Ranking variants of a minibinder against a PTS EIIA protein

The target is a bacterial PTS EIIA type-2 domain-containing protein.

Target sequence: MELAKLIDKGFIKILKATTKDEALSELIDLLGQRSEVKNIAELKKMIFYREKLMSTGIGLGIAIPHIRVAGIEKPVVVVGLSPSGISDYESIDNQPVRVIIMIVAGAKQHKEYIKILSQIVSLLKNEPVRQQLFQSRSIDEVYNILIKG

Starting binder sequence: PSREEVEKRIRRKVRELIELGKDVTPEEYFENWNLIRRKVKERLGDVILDKHVDDAVDDVLLFFMWNIEKVDEDREELVDRLVHVLMFYYEGSQ

The two are predicted to dock like this:
């Protein structure tokens, strides 16, 4: 499954939040408004639990919160841009998180899940791409950057 | 075993995992997912309880994909970070 086919402008948001918990809540609320996920409250509990075990702030301004749940037939990718950065999102390099890419996949979709992760990593390892994302001012700009991978 | 002894054991396992992962490209993850994941899980199963092991494995795989280019340049930093992650899962399992 190609990352570009999973990126949907309806699942991209310019975050108003300044904290990790608020940012995740904004993205989970967006997911609930626009997706086929049936139990958004339970999903929220699962994502927060997973983040509490270990933060997904993987450095260079990127976080990739993720969860696998039963009943999901197709992965959903939700993207948040924080122009000012989220400083309390613990990250490997202690830099503020500026882009959050949330991935929700089925419990038995390991191959699809890792393919999506691989495509995200390959795209975001490129510093010019990260800088374009961090400087984006609109959902359209974020979308256009992400679909080019 | 003391925390210090467990950390030394985990650090040895981390060095083994880094050697395993340095030859894996993103494309190879797709083609060999079950084998790669099984090998990582086998190395972690001695120290991480079953309820956390799949998440620990996924985090190790994410580290490989993000840091594969740094394995030879920043090896000790990568080792320290993976040890920290795995100690967190170990201590949460106690």
């Amino acid at each position: 499954m190609e990352l570009a086919k999973l990126i949907d402008k309806g699942f991209i948001k310019i975050l108003k939040a300044t904290t990790k918990d608020e940012a995740l809540s904004e993205l989970i609320d967006l997911l609930g408004q626009r997706s086929e996920v049936k139990n958004i409250a339970e999903l929220k509990k699962m994502i927060f639990y997973r983040e509490k075990l270990m933060s997904t702030g993987i450095g260079l301004g990127i976080a990739i919160p993720h969860i696998r749940v039963a009943g999901i037939e197709k992965p959903v990718v939700v993207v948040g841009l924080s122009p000012s950065g989220i400083s309390d999102y613990e990250s490997i390099d202690n830099q503020p998180v500026r882009v959050i890419i949330m991935i929700v996949a089925g419990a038995k979709q390991h191959k699809e899940y890792i393919k999506i992760l691989s495509q995200i990593v390959s795209l975001l390892k490129n510093e010019p791409v990260r800088q374009q994302l961090f400087q984006s001012r609109s959902i359209d700009e974020v979308y256009n950057i992400l679909i080019k991978g | 075993p003391s925390r210090e002894e467990v950390e030394k054991r985990i650090r040895r396992k981390v060095r083994e995992l880094i050697e395993l992962g340095k030859d894996v490209t993103p494309e190879e993850y797709f083609e060999n997912w079950n084998l790669i994941r099984r090998k990582v899980k086998e190395r972690l199963g001695d120290v991480i309880l079953d309820k956390h092991v799949d998440d620990a494995v996924d985090d190790v795989l994410l580290f490989f994909m993000w840091n594969i280019e740094k394995v030879d340049e920043d090896r000790e930093e990568l080792v320290d970070r993976l040890v920290h992650v795995l100690m967190f899962y170990y201590e949460g399992s106690q």

All structures here are computed rather than measured, so every effect on binding is a prediction.

The first mutant, with histidine in place of the binder's Asp54 and arginine in place of its Met65, is a poorer predicted binder than the start, which remains the running best. On helix 3, Met65 lies against target Ile114, Leu117, Ser118 and Val121, while Asp54 only grazes target Arg68. The mutant cannot be placed reliably on the target, but a charge probably suits the largely nonpolar patch less well than methionine.

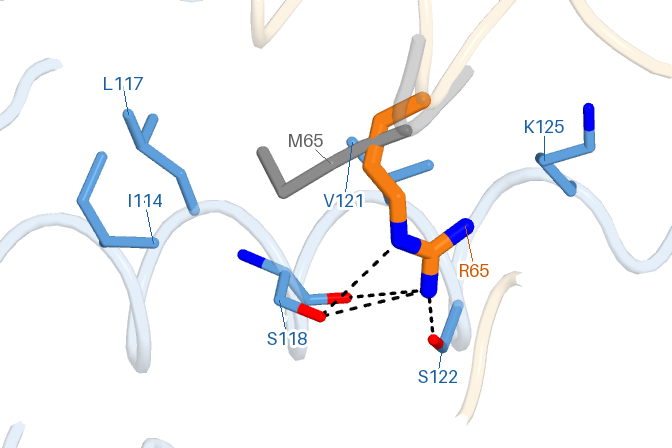
Arginine in place of Met65 near target Ile114, Leu117, Ser118 and Val121, with the old side chain gray, the new one orange and target residues blue. Only one of the repeated predictions is pictured each time, with dashes for its possible hydrogen bonds; the text goes by what most predictions agree on, which may be fewer bonds.

Tryptophan in place of Asp55 and lysine in place of Phe88 give a far better predicted binder, and both are carried forward. Asp55, on helix 3, has no stable contact, whereas tryptophan covers target Tyr49, Arg50 and Leu53 and makes a backbone hydrogen bond with that arginine. On helix 4, position 88 trades target Leu53 for Met54. The binder's His52 also gains a hydrogen bond to target Tyr49. The new aromatic packing is the likelier source of the gain, though the mutations are not tested apart.

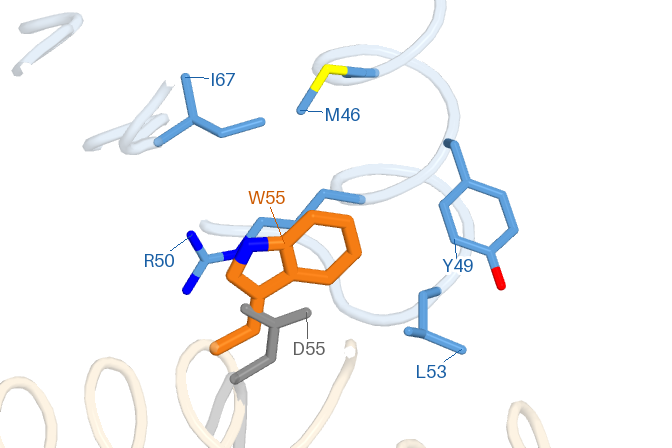
Tryptophan in place of Asp55, with target Tyr49, Arg50 and Leu53.

With glutamate in place of Asp54 and tryptophan in place of Asp58, the next mutant is a far poorer predicted binder than the running best and is dropped. Asp58, on helix 3, forms salt bridges with target Arg50 and Arg68 and a hydrogen bond with Tyr113. Tryptophan rests against target Arg68, His110, Tyr113 and Ile114, but that packing apparently cannot replace the charge pairing. Position 54 has little contact in either form.

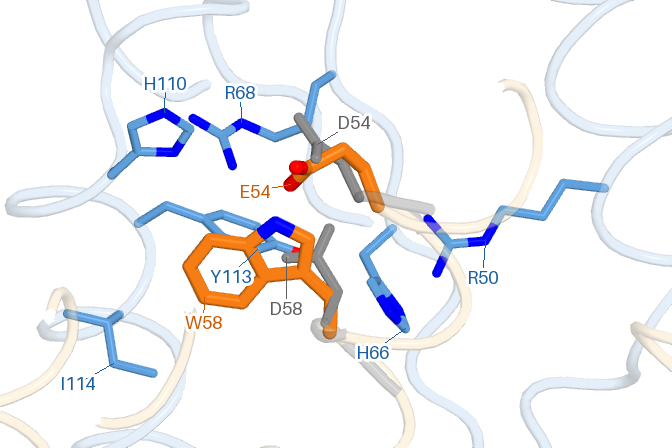
Tryptophan in place of Asp58 and glutamate in place of Asp54, with target Arg50, Arg68 and Tyr113.

Tyrosine in place of Trp55, together with glutamate in place of Trp66, makes a much poorer predicted binder, so both tryptophans stay. Trp66, on helix 3, nestles among target Ile58, Leu60, Val121, Leu124 and Lys125 and hydrogen bonds to the Ile58 backbone. Glutamate keeps only Val121, and the binder shifts on the target. Tyr55 retains target Arg50 and Leu53 while exchanging Tyr49 for Ile67, so the larger cost probably comes from putting a charge in the greasy site around position 66.

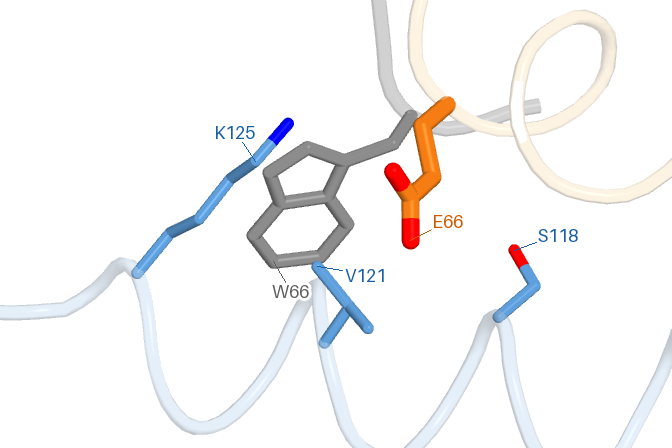
Glutamate in place of Trp66, with target Ser118, Val121 and Lys125 and the old binder overlaid on the new pose.

A mutant carrying asparagine in place of Asp59 and leucine in place of Lys88 is a poorer predicted binder and is set aside. Asp59, on helix 3, has a salt bridge to target Arg50 and a hydrogen bond to His66. The neutral amide keeps the hydrogen bond and touches target Met54, but gives up the salt bridge. Leu88 meets Met54 as lysine does, which points to the missing negative charge as the likely cause.

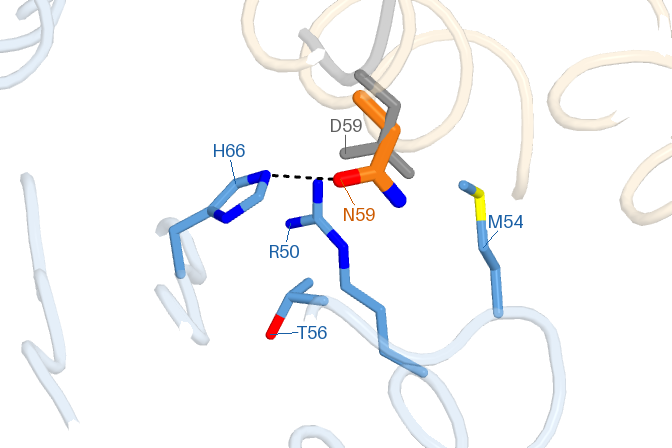
Asparagine in place of Asp59, with target Arg50, Met54 and His66.

Phenylalanine in place of Tyr89 yields a better predicted binder, which becomes the running best. Either ring on helix 4 lies against target Leu53 and Met54, and elsewhere the binder's Trp66 picks up target Ile62. Removing the hydroxyl may suit these nonpolar neighbors, but the local contacts do not explain the difference.

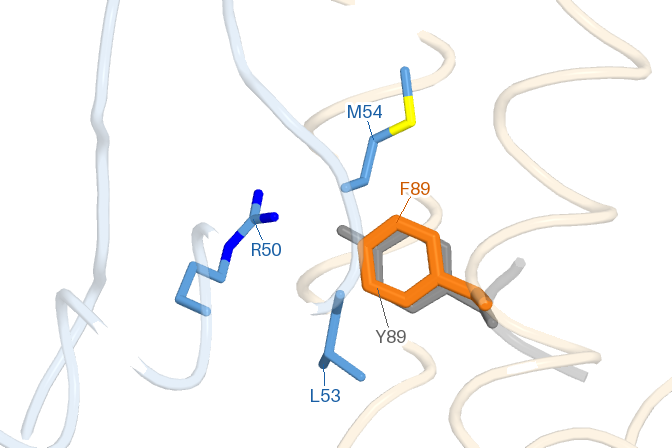
Phenylalanine in place of Tyr89, with target Arg50, Leu53 and Met54.

Alanine in place of Leu62 and lysine in place of Arg81 produce a far poorer predicted binder, and neither is kept. Leu62, on helix 3, spans target Ile58 and Leu117, while alanine reaches only Leu117. Position 81, on helix 4, touches target Ile92 with either side chain. A gap left by the tiny alanine is a plausible cause, although the lysine may contribute.

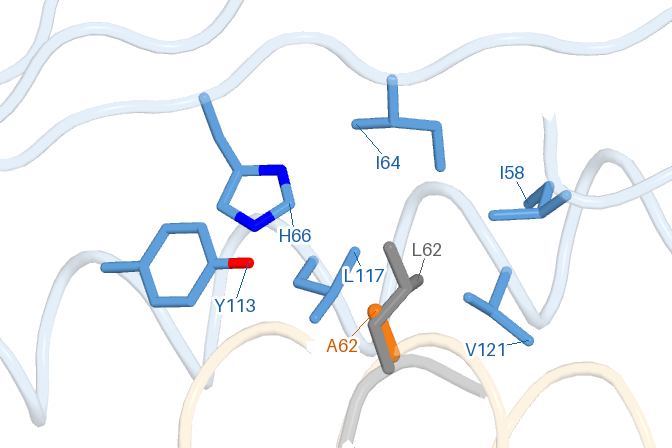
Alanine in place of Leu62, with target Ile58 and Leu117.

The mutant with tyrosine in place of His52 and arginine in place of Phe63, both on helix 3, is a much poorer predicted binder, leaving the running best unchanged. Tyr52 reproduces the histidine's contacts with target Tyr49 and Leu53. Arg63, however, exchanges packing against target Met54, Ile58 and Ile92 for a hydrogen bond to the Ser55 backbone, and the binder's Trp55 and Asp59 lose hydrogen bonds. This suggests that the patch needs a nonpolar partner.

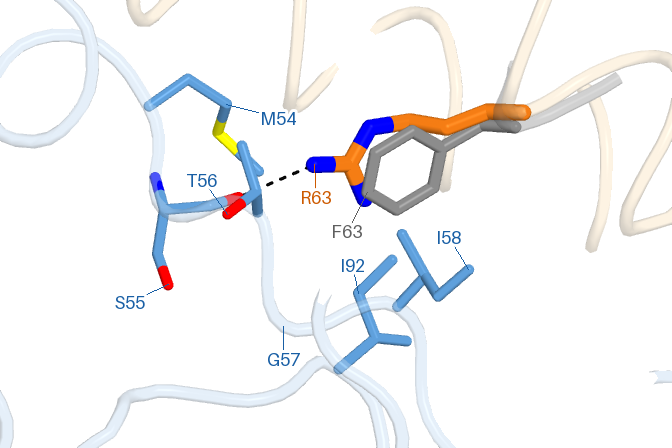
Arginine in place of Phe63, with target Met54, Ser55, Ile58 and Ile92.

Tyrosine in place of Asn32 and tyrosine in place of Phe89 make a better predicted binder, and both are carried forward. Position 89 still meets target Leu53 and Met54, and the binder's Asp58 gains a salt bridge with target Arg50. Because Tyr89 is restored, only Tyr32 separates this design from the second mutant, which it outranks, so the benefit appears to come from position 32. That helix 2 position has no lasting target contact before or after, and any effect is presumably indirect.

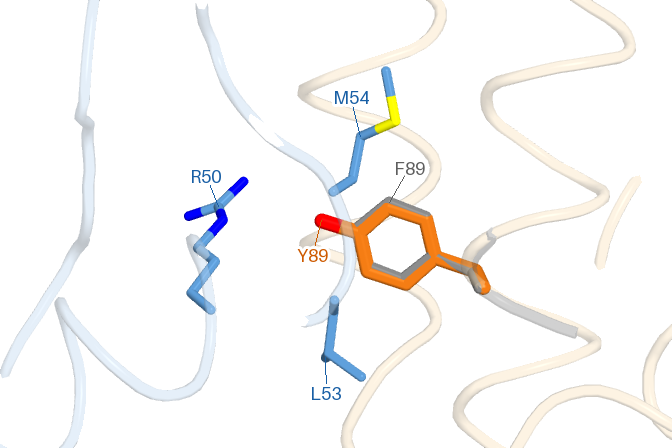
Tyrosine in place of Phe89, with target Arg50, Leu53 and Met54.

Isoleucine in place of Tyr89 gives a far poorer predicted binder, so tyrosine stays. Where the ring covers target Leu53 and Met54, isoleucine merely brushes Leu53. The salt bridge from binder Asp58 to target Arg50 also disappears. Being hydrophobic seems insufficient here without the reach of an aromatic ring.

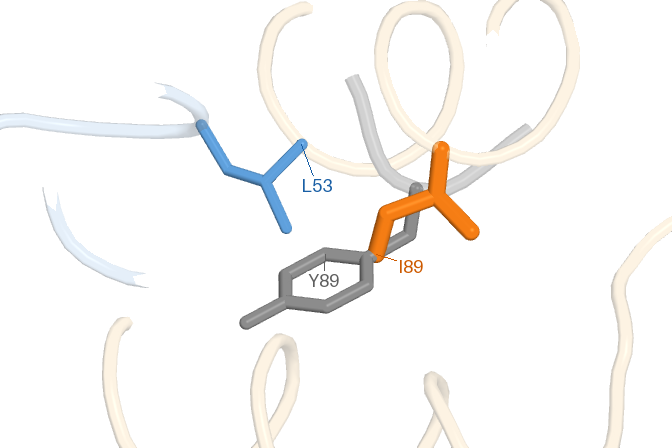
Isoleucine in place of Tyr89, with target Leu53 and the old binder overlaid on the new pose.

With valine in place of Leu62 and arginine in place of Ile68, predicted binding is about the same, and the running best stands. Position 68, on helix 3, only skims target Lys125 either way. Valine keeps target Leu117 and loses Ile58, just as alanine does, so that lost contact alone cannot explain the alanine mutant's result. Valine's extra bulk may fill enough of the space.

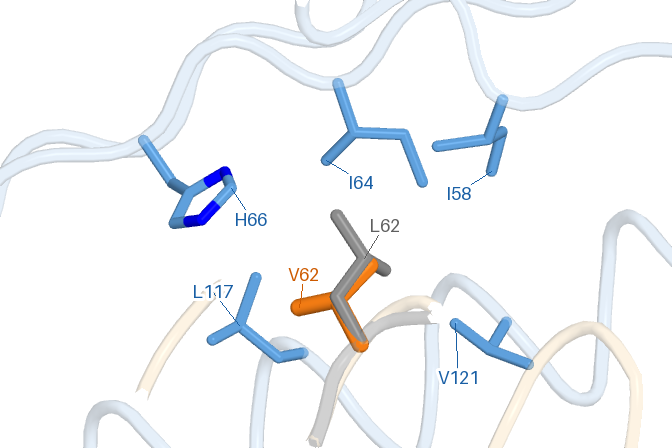
Valine in place of Leu62, with target Ile58 and Leu117.

Tyrosine in place of Asp59, paired with glutamate in place of Trp66, makes a far poorer predicted binder that is not kept. Tyr59 lies against target Arg50, Met54, Thr56 and His66 and hydrogen bonds to the Met54 backbone, but cannot form the aspartate's salt bridge. Glu66 makes only glancing contact with target Ile58, Val121 and Lys125. Both mutants containing Glu66 fare badly, which implicates the loss of tryptophan without isolating it.

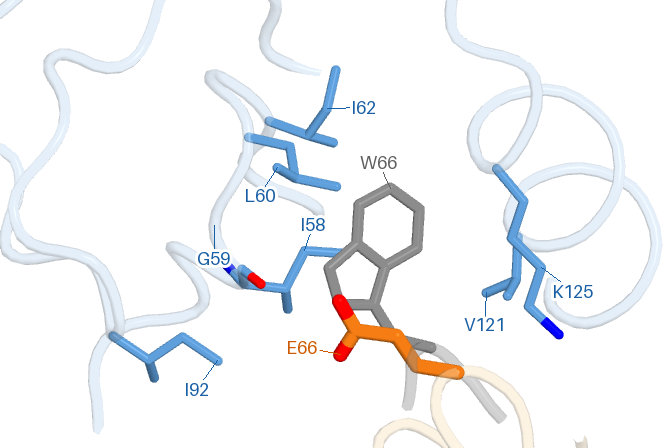
Glutamate in place of Trp66, with target Ile58, Leu60, Ile62, Val121 and Lys125.

Glutamate in place of Pro26 and asparagine in place of Tyr89 result in a much poorer predicted binder, and both are discarded. Pro26, on helix 2, grazes target Ser118, and glutamate adds only faint contacts with Lys115 and Gln119. The small, polar Asn89 hardly reaches target Leu53 and Met54. Given the isoleucine result, the missing ring is the likelier cause.

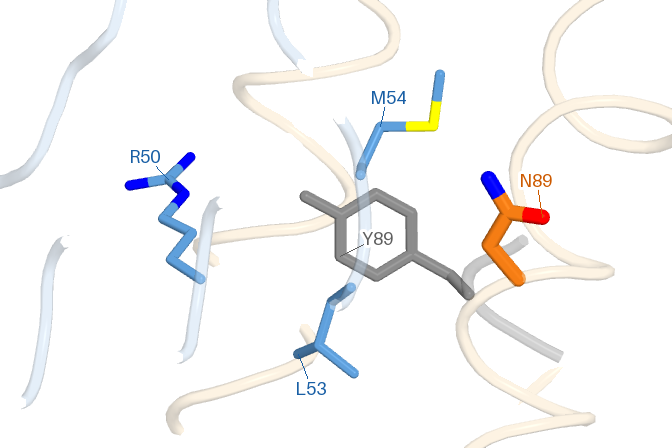
Asparagine in place of Tyr89, with target Arg50, Leu53 and Met54.

Glutamate in place of Lys88 leaves predicted binding essentially unchanged, and lysine is retained. Both side chains rest on target Met54. Since reversing the charge matters so little, this contact probably relies on the carbon portion of the side chain.

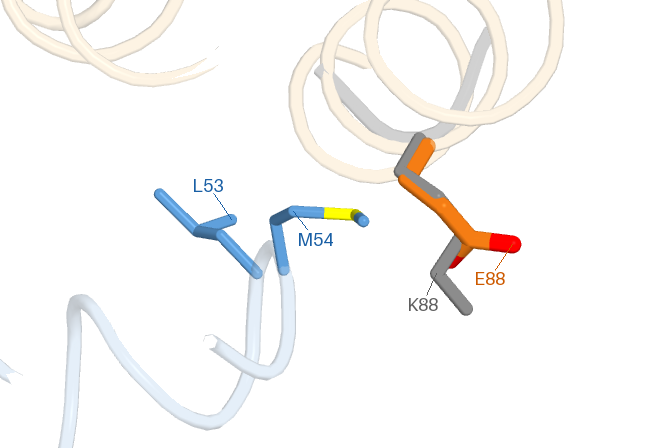
Glutamate in place of Lys88, with target Leu53 and Met54.

A mutant with leucine in place of Tyr29 and valine in place of Phe30 is a comparable predicted binder and does not displace the running best. On helix 2, Tyr29 sits against target Ser118, whereas leucine only brushes Ile114 and Ser118. Position 30 keeps target Lys111 and swaps His110 for Ile114. This region appears to tolerate smaller nonpolar side chains.

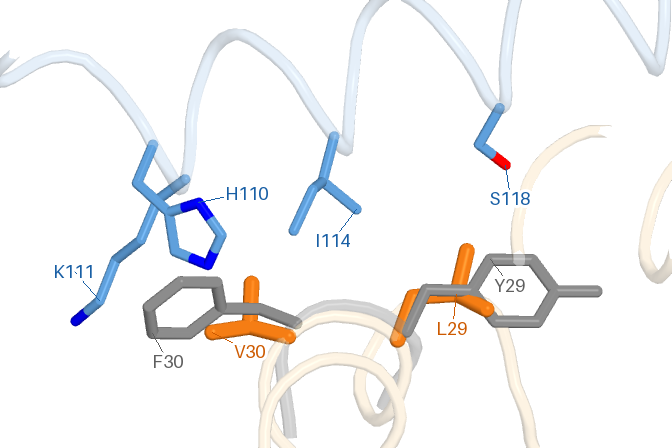
Valine in place of Phe30 and leucine in place of Tyr29, with target His110, Lys111, Ile114 and Ser118.

The best design overall has tyrosine in place of Asn32, tryptophan in place of Asp55 and lysine in place of Phe88. It is a far better predicted binder than the start, and its interface is modeled with confidence.

Final binder sequence: PSREEVEKRIRRKVRELIELGKDVTPEEYFEYWNLIRRKVKERLGDVILDKHVDWAVDDVLLFFMWNIEKVDEDREELVDRLVHVLMKYYEGSQ

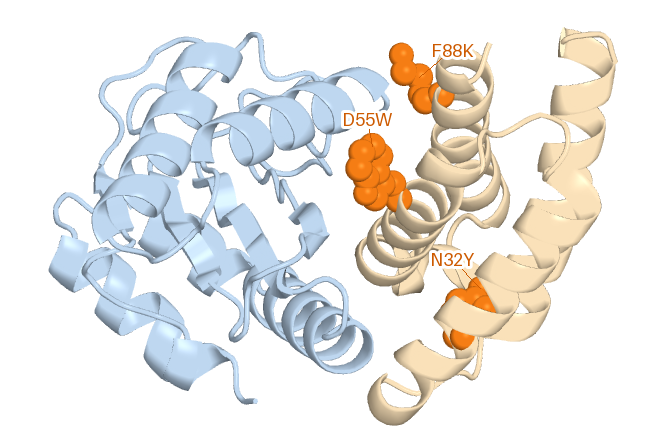
The whole final complex, with the target pale blue, the binder pale orange and the side chains that differ from the start as orange spheres.

The predictions favor a binder whose helix 3 carries most of the interface. They prefer tryptophan at position 55, over target Tyr49, Arg50 and Leu53, and at position 66, among target Ile58, Leu60 and Val121. Between these, they favor nonpolar bulk from Phe63, Met65 and a leucine or valine at 62, along with negative charge from Asp58 and Asp59 facing the target's arginines. On helix 4, position 89 needs an aromatic ring over target Leu53 and Met54. Tyr32 is favored for reasons the contacts leave unclear, while binder positions 29, 30, 68 and 88 look more permissive. Although most of the evidence comes from paired mutations, the predictions argue against charges at 63, 65 or 66, alanine at 62, removing the charge at 58 or 59, and losing the ring at 89.